Side-chain recognition in a minibinder designed against an Arc family protein

The target was an Arc family DNA-binding protein from Stenotrophomonas, with the sequence: MAKKTETRPATASINPFGLRMQPELRERLEASAALSGRSLNAEIVQRLEASFGHNKRTAFELLRRTIEVVTSTEASLQRMRSDIESYQSGDKAPLAWLTAPGQPQEDKKVLDAARQVLDLIEKDLVKARSFVPVLIEATKSGGPVPEEIYSFLAQA

The starting design was a minibinder of 68 residues: MSIKELMEVLEENPEFKDLSSKEKRKVLRKLFRMLRKNIKDNPRLYKIYSKLFKEFDEMMEEEEEEEE

Co-folded model of the target and the binder:
Amino acid sequence: MAKKTETRPATASINPFGLRMQPELRERLEASAALSGRSLNAEIVQRLEASFGHNKRTAFELLRRTIEVVTSTEASLQRMRSDIESYQSGDKAPLAWLTAPGQPQEDKKVLDAARQVLDLIEKDLVKARSFVPVLIEATKSGGPVPEEIYSFLAQA
Amino acid sequence: MSIKELMEVLEENPEFKDLSSKEKRKVLRKLFRMLRKNIKDNPRLYKIYSKLFKEFDEMMEEEEEEEE
């Protein structure tokens, strides 16, 4: 028996089911419902419905930010590596603001350390790139965005 | 990344590991000056690494106080 997606009926016509929640959460929902002038049921339903829309918007925003971070990081890495490469081949102008004239051994130590840190930044870039397919899927489905992605981008 | 992760990477290099504390701070100050310049010129990266810069500043202040 094929059935069309139901139109959105009033909740009073739908069979109820039990939902257990901690008393503290119930109190917060009751307080919020009172402030907004809605029944407890309406408050909960609105929050659940909004969660799917919120997740899609959030995932899209995180996707946009992730793409910007990936693109910007790639550009910064390429520039920094090119500047170091130029220094080592004799063109010190790109890093003249950083290096001290007459102290080539100190400059070498700084640039060697910079290469190591650029490798660490590349690791972050690979990780950020791996979030893109996950965020695309969450943007389509409204499913939750993994906490790892929030943690990574919240540091921005 | 955190300041701890960055220091672990740098300490794997014997040329950095064997430096005195004063020499390590000098290298780190110049390294972070380079990183800040490149990230400030790219504001999209700033928030990702701003915690790292804060941790670095706190570490450098603490070490300078210990020298007194």

The site lay mostly on target helices. It included a nonpolar group made up of Met80, Ile84, Leu95, Trp97 and Leu98, a helical stretch from Glu106 to Asp124, and a mixed surface running from Arg64 to Ser76, with Phe152 and Leu153 nearby. All structures and outcomes were computed rather than measured, with each effect judged by comparing predicted interfaces. Every candidate was made from the best design up to that point, called the working design, and all edits were to the binder.

The first candidate carried Met34Phe, and its predicted binding was far stronger. The starting design could not be placed reliably on the target, whereas Phe34, on the binder's third helix, settled among target Met80, Ile84, Leu95, Trp97, Leu98 and Ala114. A broad, rigid ring probably filled this nonpolar pocket better than a slender, flexible methionine. The candidate became the working design.

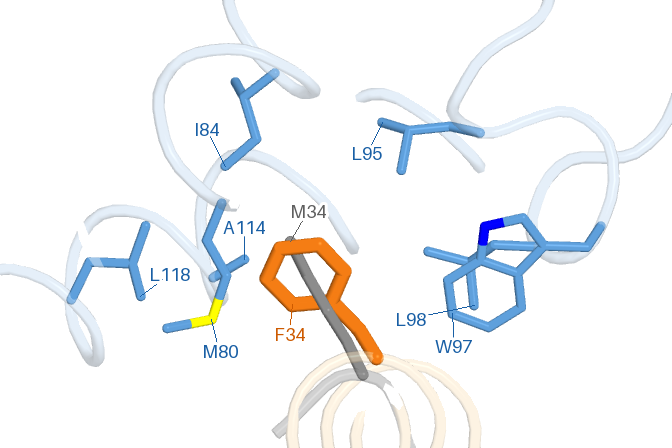
Met34Phe is shown among target Met80, Ile84, Leu95, Trp97, Leu98 and Ala114, with the old side chain in gray, the new one in orange and the target's residues in blue. Here and below, any dashes link polar atoms that lie close in one sampled model; the discussion ignores those that don't recur across predictions.

With Leu10Val, in the first helix, predicted affinity rose. Leu10 had rested against target Ala113 and Gln116, and the shorter valine reached only Ala113. Elsewhere, binder Met1 gained contact with target Val117, while binder Asn42 lost a hydrogen bond to target Ser76. These mixed changes did not clearly explain the gain. The edit was carried forward.

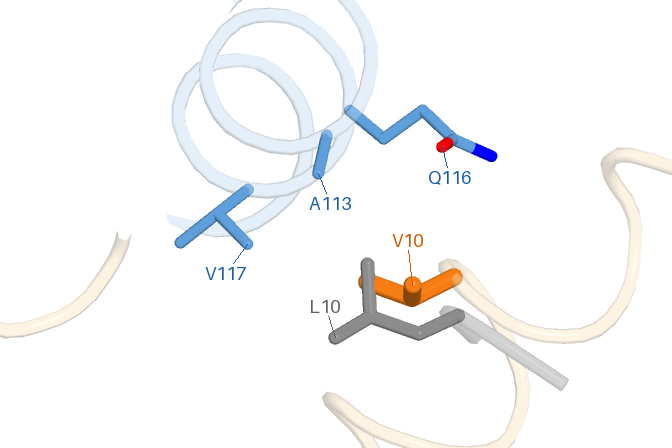
Leu10Val is shown beside target Ala113, Gln116 and Val117.

Phe34Met, which restored the original residue, was computed to be highly unfavorable. Without the ring in the pocket around target Met80 and Trp97, the binder again had no dependable placement. Val10 evidently could not make up for it, and Phe34 stayed.

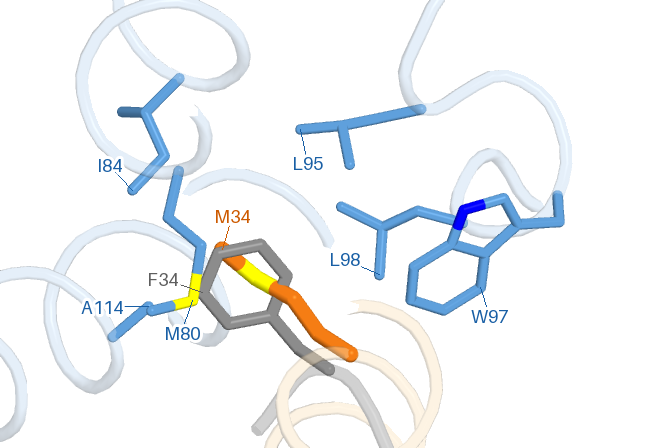
Phe34Met is shown with target Met80, Ile84, Leu95, Trp97, Leu98 and Ala114.

The candidate bearing Lys30His, in the third helix, underperformed in silico by a wide margin. Lys30 had lain along target Leu98 and Val110, and with histidine the model found no convincing arrangement of the complex. Lysine offers a run of methylene groups as well as a charge, and a short, mostly neutral ring may have replaced neither. The edit was dropped.

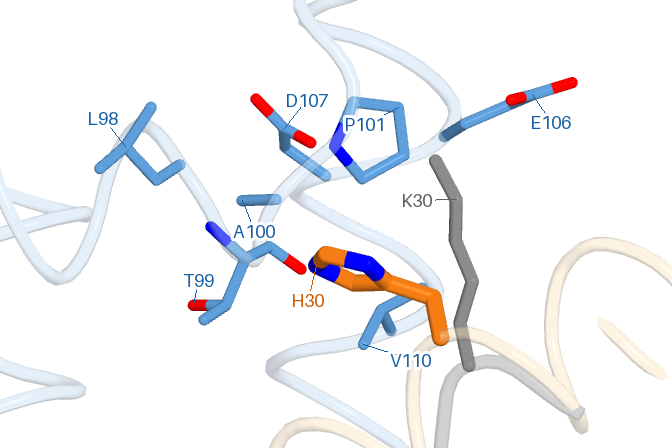
Lys30His is shown near target Leu98, Glu106, Asp107 and Val110.

Arg33Ile/Arg44Gly/Ser50Tyr was predicted to weaken binding greatly. In the third helix, Ile33 still touched target Trp97 but lacked the arginine's hydrogen bond to that residue's backbone and its contact with target Leu98. In the fourth, Arg44 had formed a salt bridge with target Glu68, despite lying near the like charge of target Arg65, whereas glycine only grazed target Val69. Tyr50 added a contact with target Ala156 where serine had made no lasting one. Lost polar bonds and glycine's poor helix propensity were plausible causes, but no single edit could be blamed. None was kept.

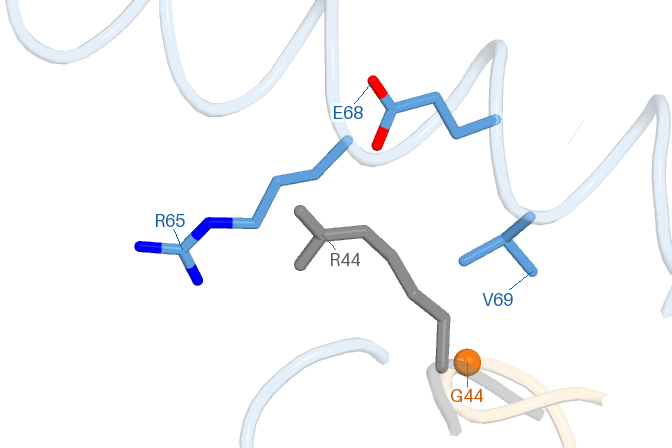
Arg44Gly is shown with target Arg65, Glu68 and Val69.

Predicted affinity for the Leu31Ile candidate fell steeply. From the third helix, leucine had spanned target Ala113, Ala114 and Val117, but its isomer met only Ala113. Binder Val9 and Val10 also lost their hold on that target helix, including a backbone hydrogen bond to Gln116, and new packing by binder Phe16 and Phe34 did not compensate. Branching next to the backbone probably fitted this surface poorly, and leucine was retained.

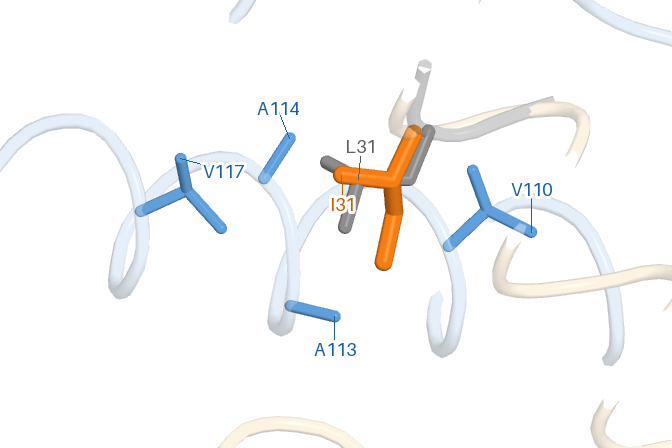
Leu31Ile is shown against target Val110, Ala113, Ala114 and Val117.

Arg44Glu/Lys47Arg/Lys51Arg, all in the fourth helix, outperformed the working design in silico. Reversing the charge at position 44 turned target Arg65 from a like-charged neighbor into a salt-bridge partner, replacing the bridge to target Glu68. Arg47 gave up the lysine's contact with target Ala156 and lay near the positive charge of Arg65, while position 51 made no persistent contact with either side chain. Binder Asn38 gained a backbone hydrogen bond with target Ser76, and binder Ile48 exchanged target Ala156 for Leu153. Glu44 seemed the likeliest contributor, although this candidate did not isolate it. All three edits entered the working design.

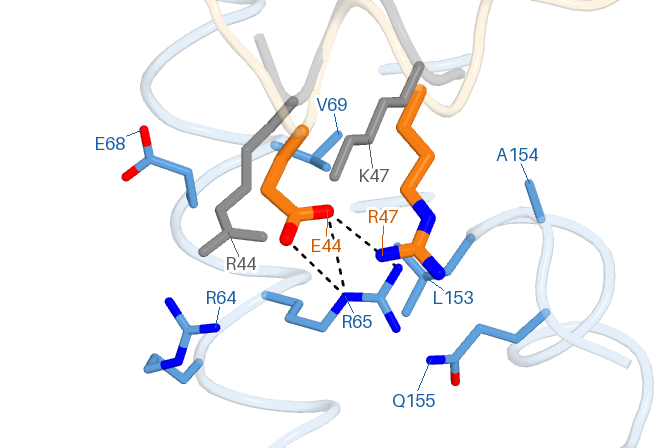
Arg44Glu and Lys47Arg are shown with target Arg64, Arg65, Glu68, Val69 and Leu153.

Phe34His made predicted binding far weaker. Phenylalanine had been surrounded by nonpolar target side chains, and the histidine variant could not be positioned with confidence. A flat ring alone was apparently insufficient when it was smaller and polar. The working design was unchanged.

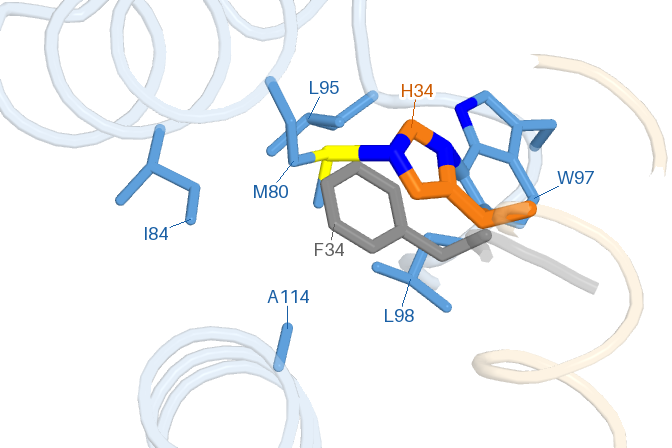
Phe34His is shown among target Met80, Ile84, Leu95, Trp97, Leu98 and Ala114.

The charge reversal Lys30Glu was computed to be strongly unfavorable. By this stage Lys30 formed a salt bridge with target Glu106 besides lying against target Leu98 and Val110. Glutamate kept only the Val110 contact, and binder Phe34 also parted from Leu98. Together with the histidine result, this suggested a need for both length and positive charge, and lysine remained.

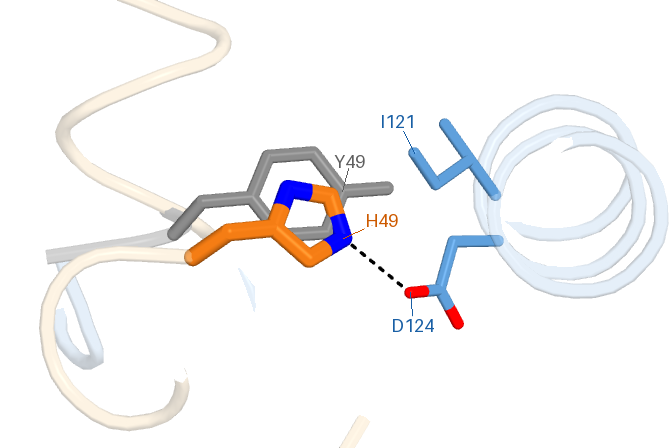
Tyr49His is shown beside target Ile121 and Asp124.



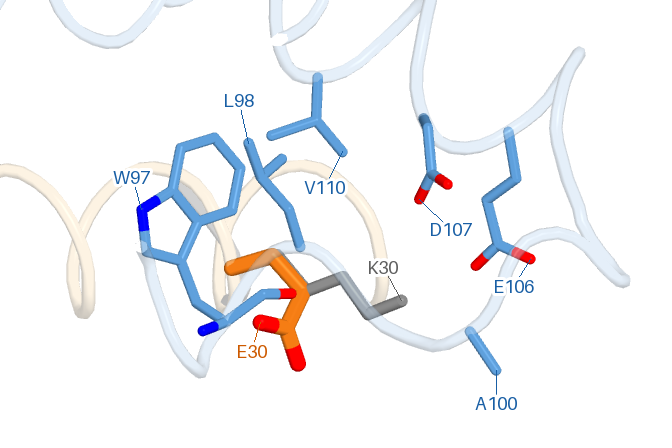
Lys30Glu is shown with target Trp97, Leu98, Glu106, Asp107 and Val110.

One candidate had been tried between Phe34His and Lys30Glu, from the same working design. It carried Tyr49His, in the fourth helix, and its predicted affinity fell sharply. Tyrosine had leaned on target Ile121 and formed a hydrogen bond with target Asp124. Histidine merely brushed Ile121 and made no such bond, probably because it was too short to serve both partners. Tyrosine was kept.

Leu45Ala, in the fourth helix, was predicted to weaken binding. Leucine had covered target Ser72 and Thr73, while alanine reached only Ser72. The neighboring binder residue Glu44 also lost its salt bridge to target Arg65, so the bulk of Leu45 may have helped to seat this helix. The edit was not adopted.

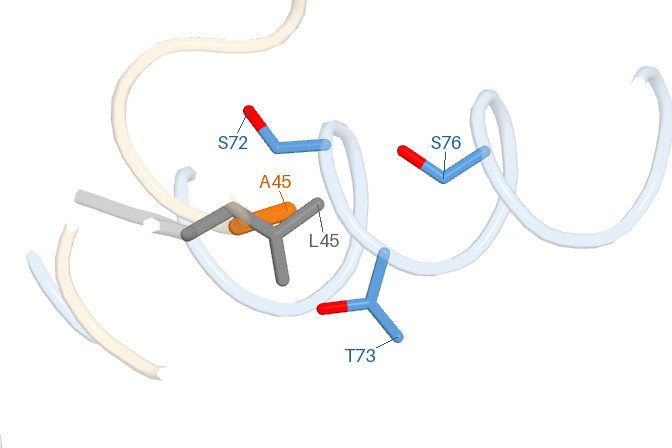
Leu45Ala is shown beside target Ser72, Thr73 and Ser76.

The third-helix combination Lys26Leu/Lys30Arg/Phe34Leu severely underperformed in silico. Both lysines had formed salt bridges with target Glu106, and Phe34 had occupied the pocket, but the variant yielded no trustworthy bound structure. Losing the phenyl ring might have been enough, given the methionine and histidine results, although the three effects could not be separated. The candidate was set aside.

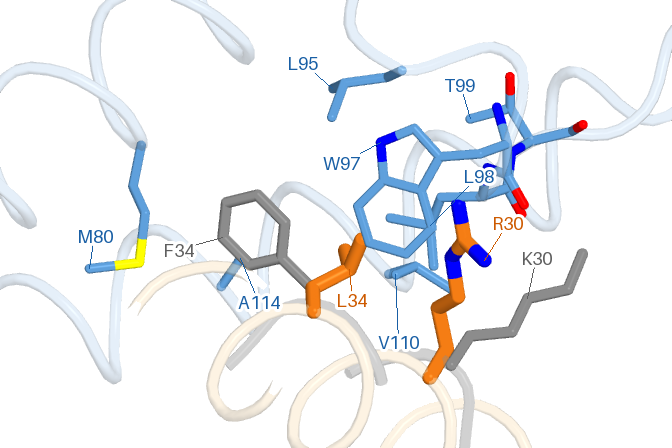
Lys30Arg and Phe34Leu are shown with the variant laid onto the earlier design's pose, near target Met80, Leu95, Trp97, Leu98, Val110 and Ala114.

With Lys37Trp, also in the third helix, predicted binding was weaker. Both side chains lay against target Trp97, and the only change elsewhere was added packing between binder Tyr49 and target Asp124. The contacts did not account for the decline. Lys37 was retained.

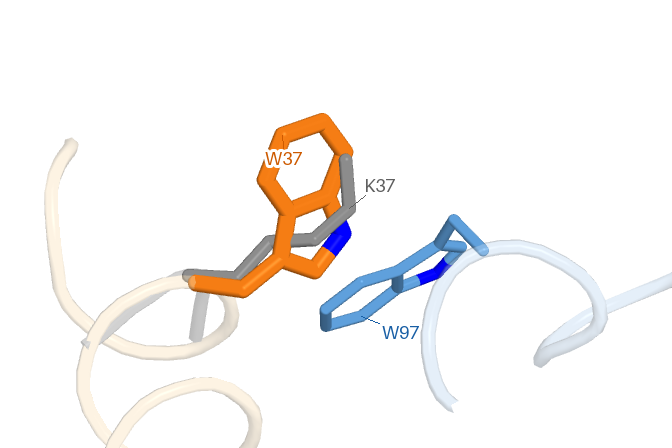
Lys37Trp is shown next to target Trp97.

Leu19Tyr, in a binder loop, was computed to be unfavorable. Leucine had touched target Lys109, whereas tyrosine turned to target Glu106 and made a hydrogen bond there. Contacts near the binder's amino terminus were rearranged: some formed, but Met1 and Leu6 left target Val117, and Val9 lost its backbone hydrogen bond to target Gln116. The new bond may have come at the expense of the first helix's fit, and the edit was discarded.

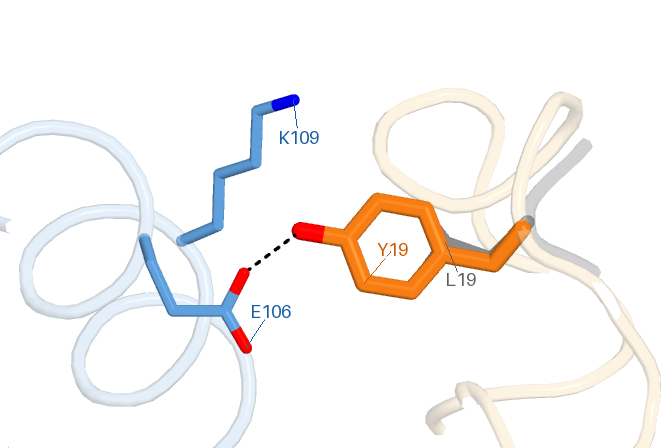
Leu19Tyr is shown with target Glu106 and Lys109.

For Leu31Met/Arg33Gln/Glu44Trp, predicted affinity fell a long way. Met31 preserved the contacts with target Ala113, Ala114 and Val117. Gln33 lost the hydrogen bond to the backbone of target Trp97 and scarcely reached Trp97 or Leu98. Trp44 traded the salt bridge with target Arg65 for nonpolar contact with target Val69 and Phe152. The lost polar bonds pointed toward positions 33 and 44, without establishing that methionine was harmless. None of the edits went forward.

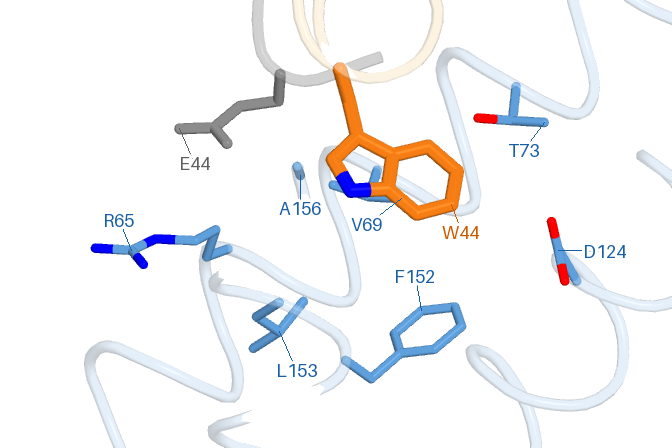
Glu44Trp is shown among target Arg65, Val69, Thr73, Phe152 and Leu153.

The Asn38Val candidate, edited in the third helix, underperformed in silico. Valine maintained contact with target Met80 and the backbone hydrogen bond with target Ser76, but not the one with target Arg79. Binder Lys30 and Tyr49 also slipped off target Leu98 and Ile121, respectively. A polar amide probably suited this edge of the pocket better than a branched hydrocarbon, and asparagine stayed.

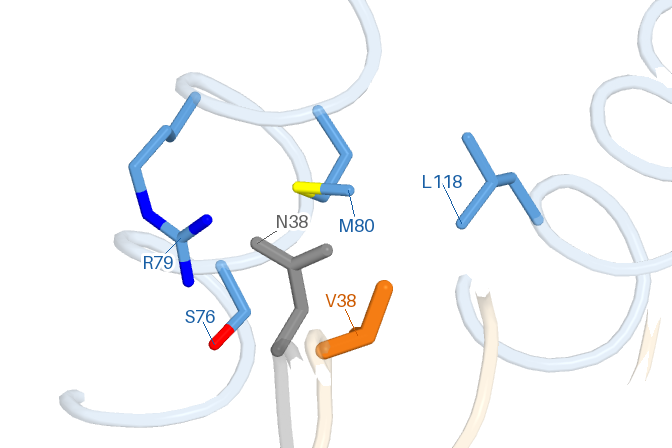
Asn38Val is shown near target Ser76, Arg79, Met80 and Leu118.

Glu44Leu was predicted to weaken binding by a large amount. Leucine lay against target Glu68 and Val69 but could not replace the salt bridge with target Arg65, and binder Asn38, Leu45 and Ile48 lost interactions as well. This single edit supported the inference that position 44 favored a charged side chain: arginine and glutamate had each found an ionic partner, while glycine, tryptophan and leucine could not. Glutamate was kept.

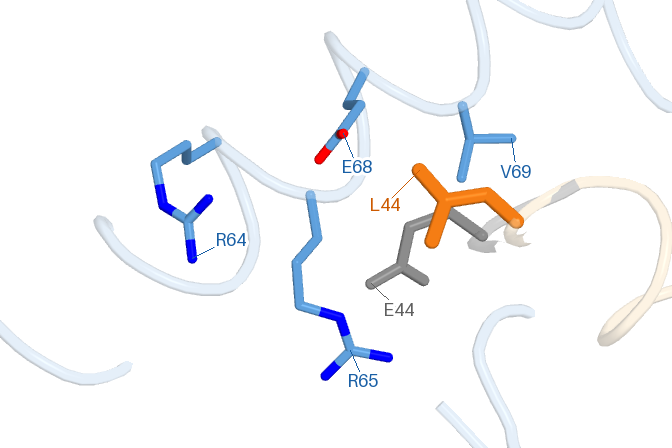
Glu44Leu is shown with target Arg64, Arg65, Glu68 and Val69.

The best design overall was Leu10Val/Met34Phe/Arg44Glu/Lys47Arg/Lys51Arg, which had a confidently modelled interface and far stronger predicted binding than the start. Its sequence was: MSIKELMEVVEENPEFKDLSSKEKRKVLRKLFRFLRKNIKDNPELYRIYSRLFKEFDEMMEEEEEEEE

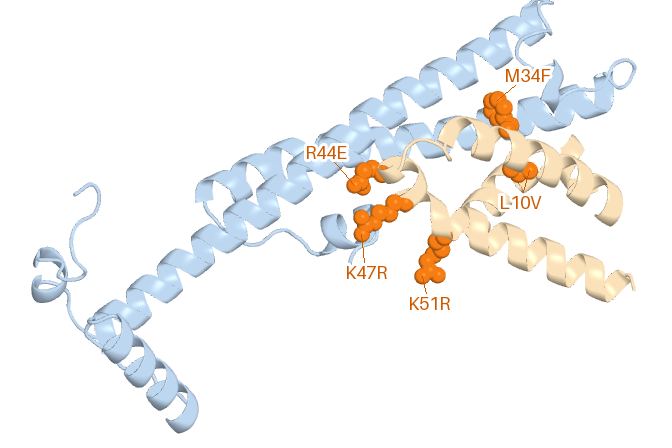
The whole final complex is shown with the target in pale blue, the binder in pale orange and the side chains that differ from the start as orange spheres.

Against this target, the predictions favored above all a large nonpolar ring at binder position 34, seated in the pocket around target Met80, Trp97 and Leu98. Along the same binder helix they favored lysine at 30, reaching past target Val110 to Glu106, leucine at 31 against target Ala113, Ala114 and Val117, and asparagine at 38. Arg33 appeared useful for its bond to the backbone of target Trp97, though it was never edited alone. On the fourth helix, the preferred residues were glutamate at 44 facing target Arg65, leucine at 45, and tyrosine at 49 spanning target Ile121 and Asp124. Valine was preferred to leucine at 10.

The predictions argued against a flexible or polar substitute at binder position 34, histidine or an acid at 30, beta branching at 31 or 38, a nonpolar residue at 44, and shorter side chains at 45 or 49. Added aromatic bulk at 19 or 37 was also computed to be unfavorable. What they favored was a side chain matched in shape, reach and charge to its own patch of the target.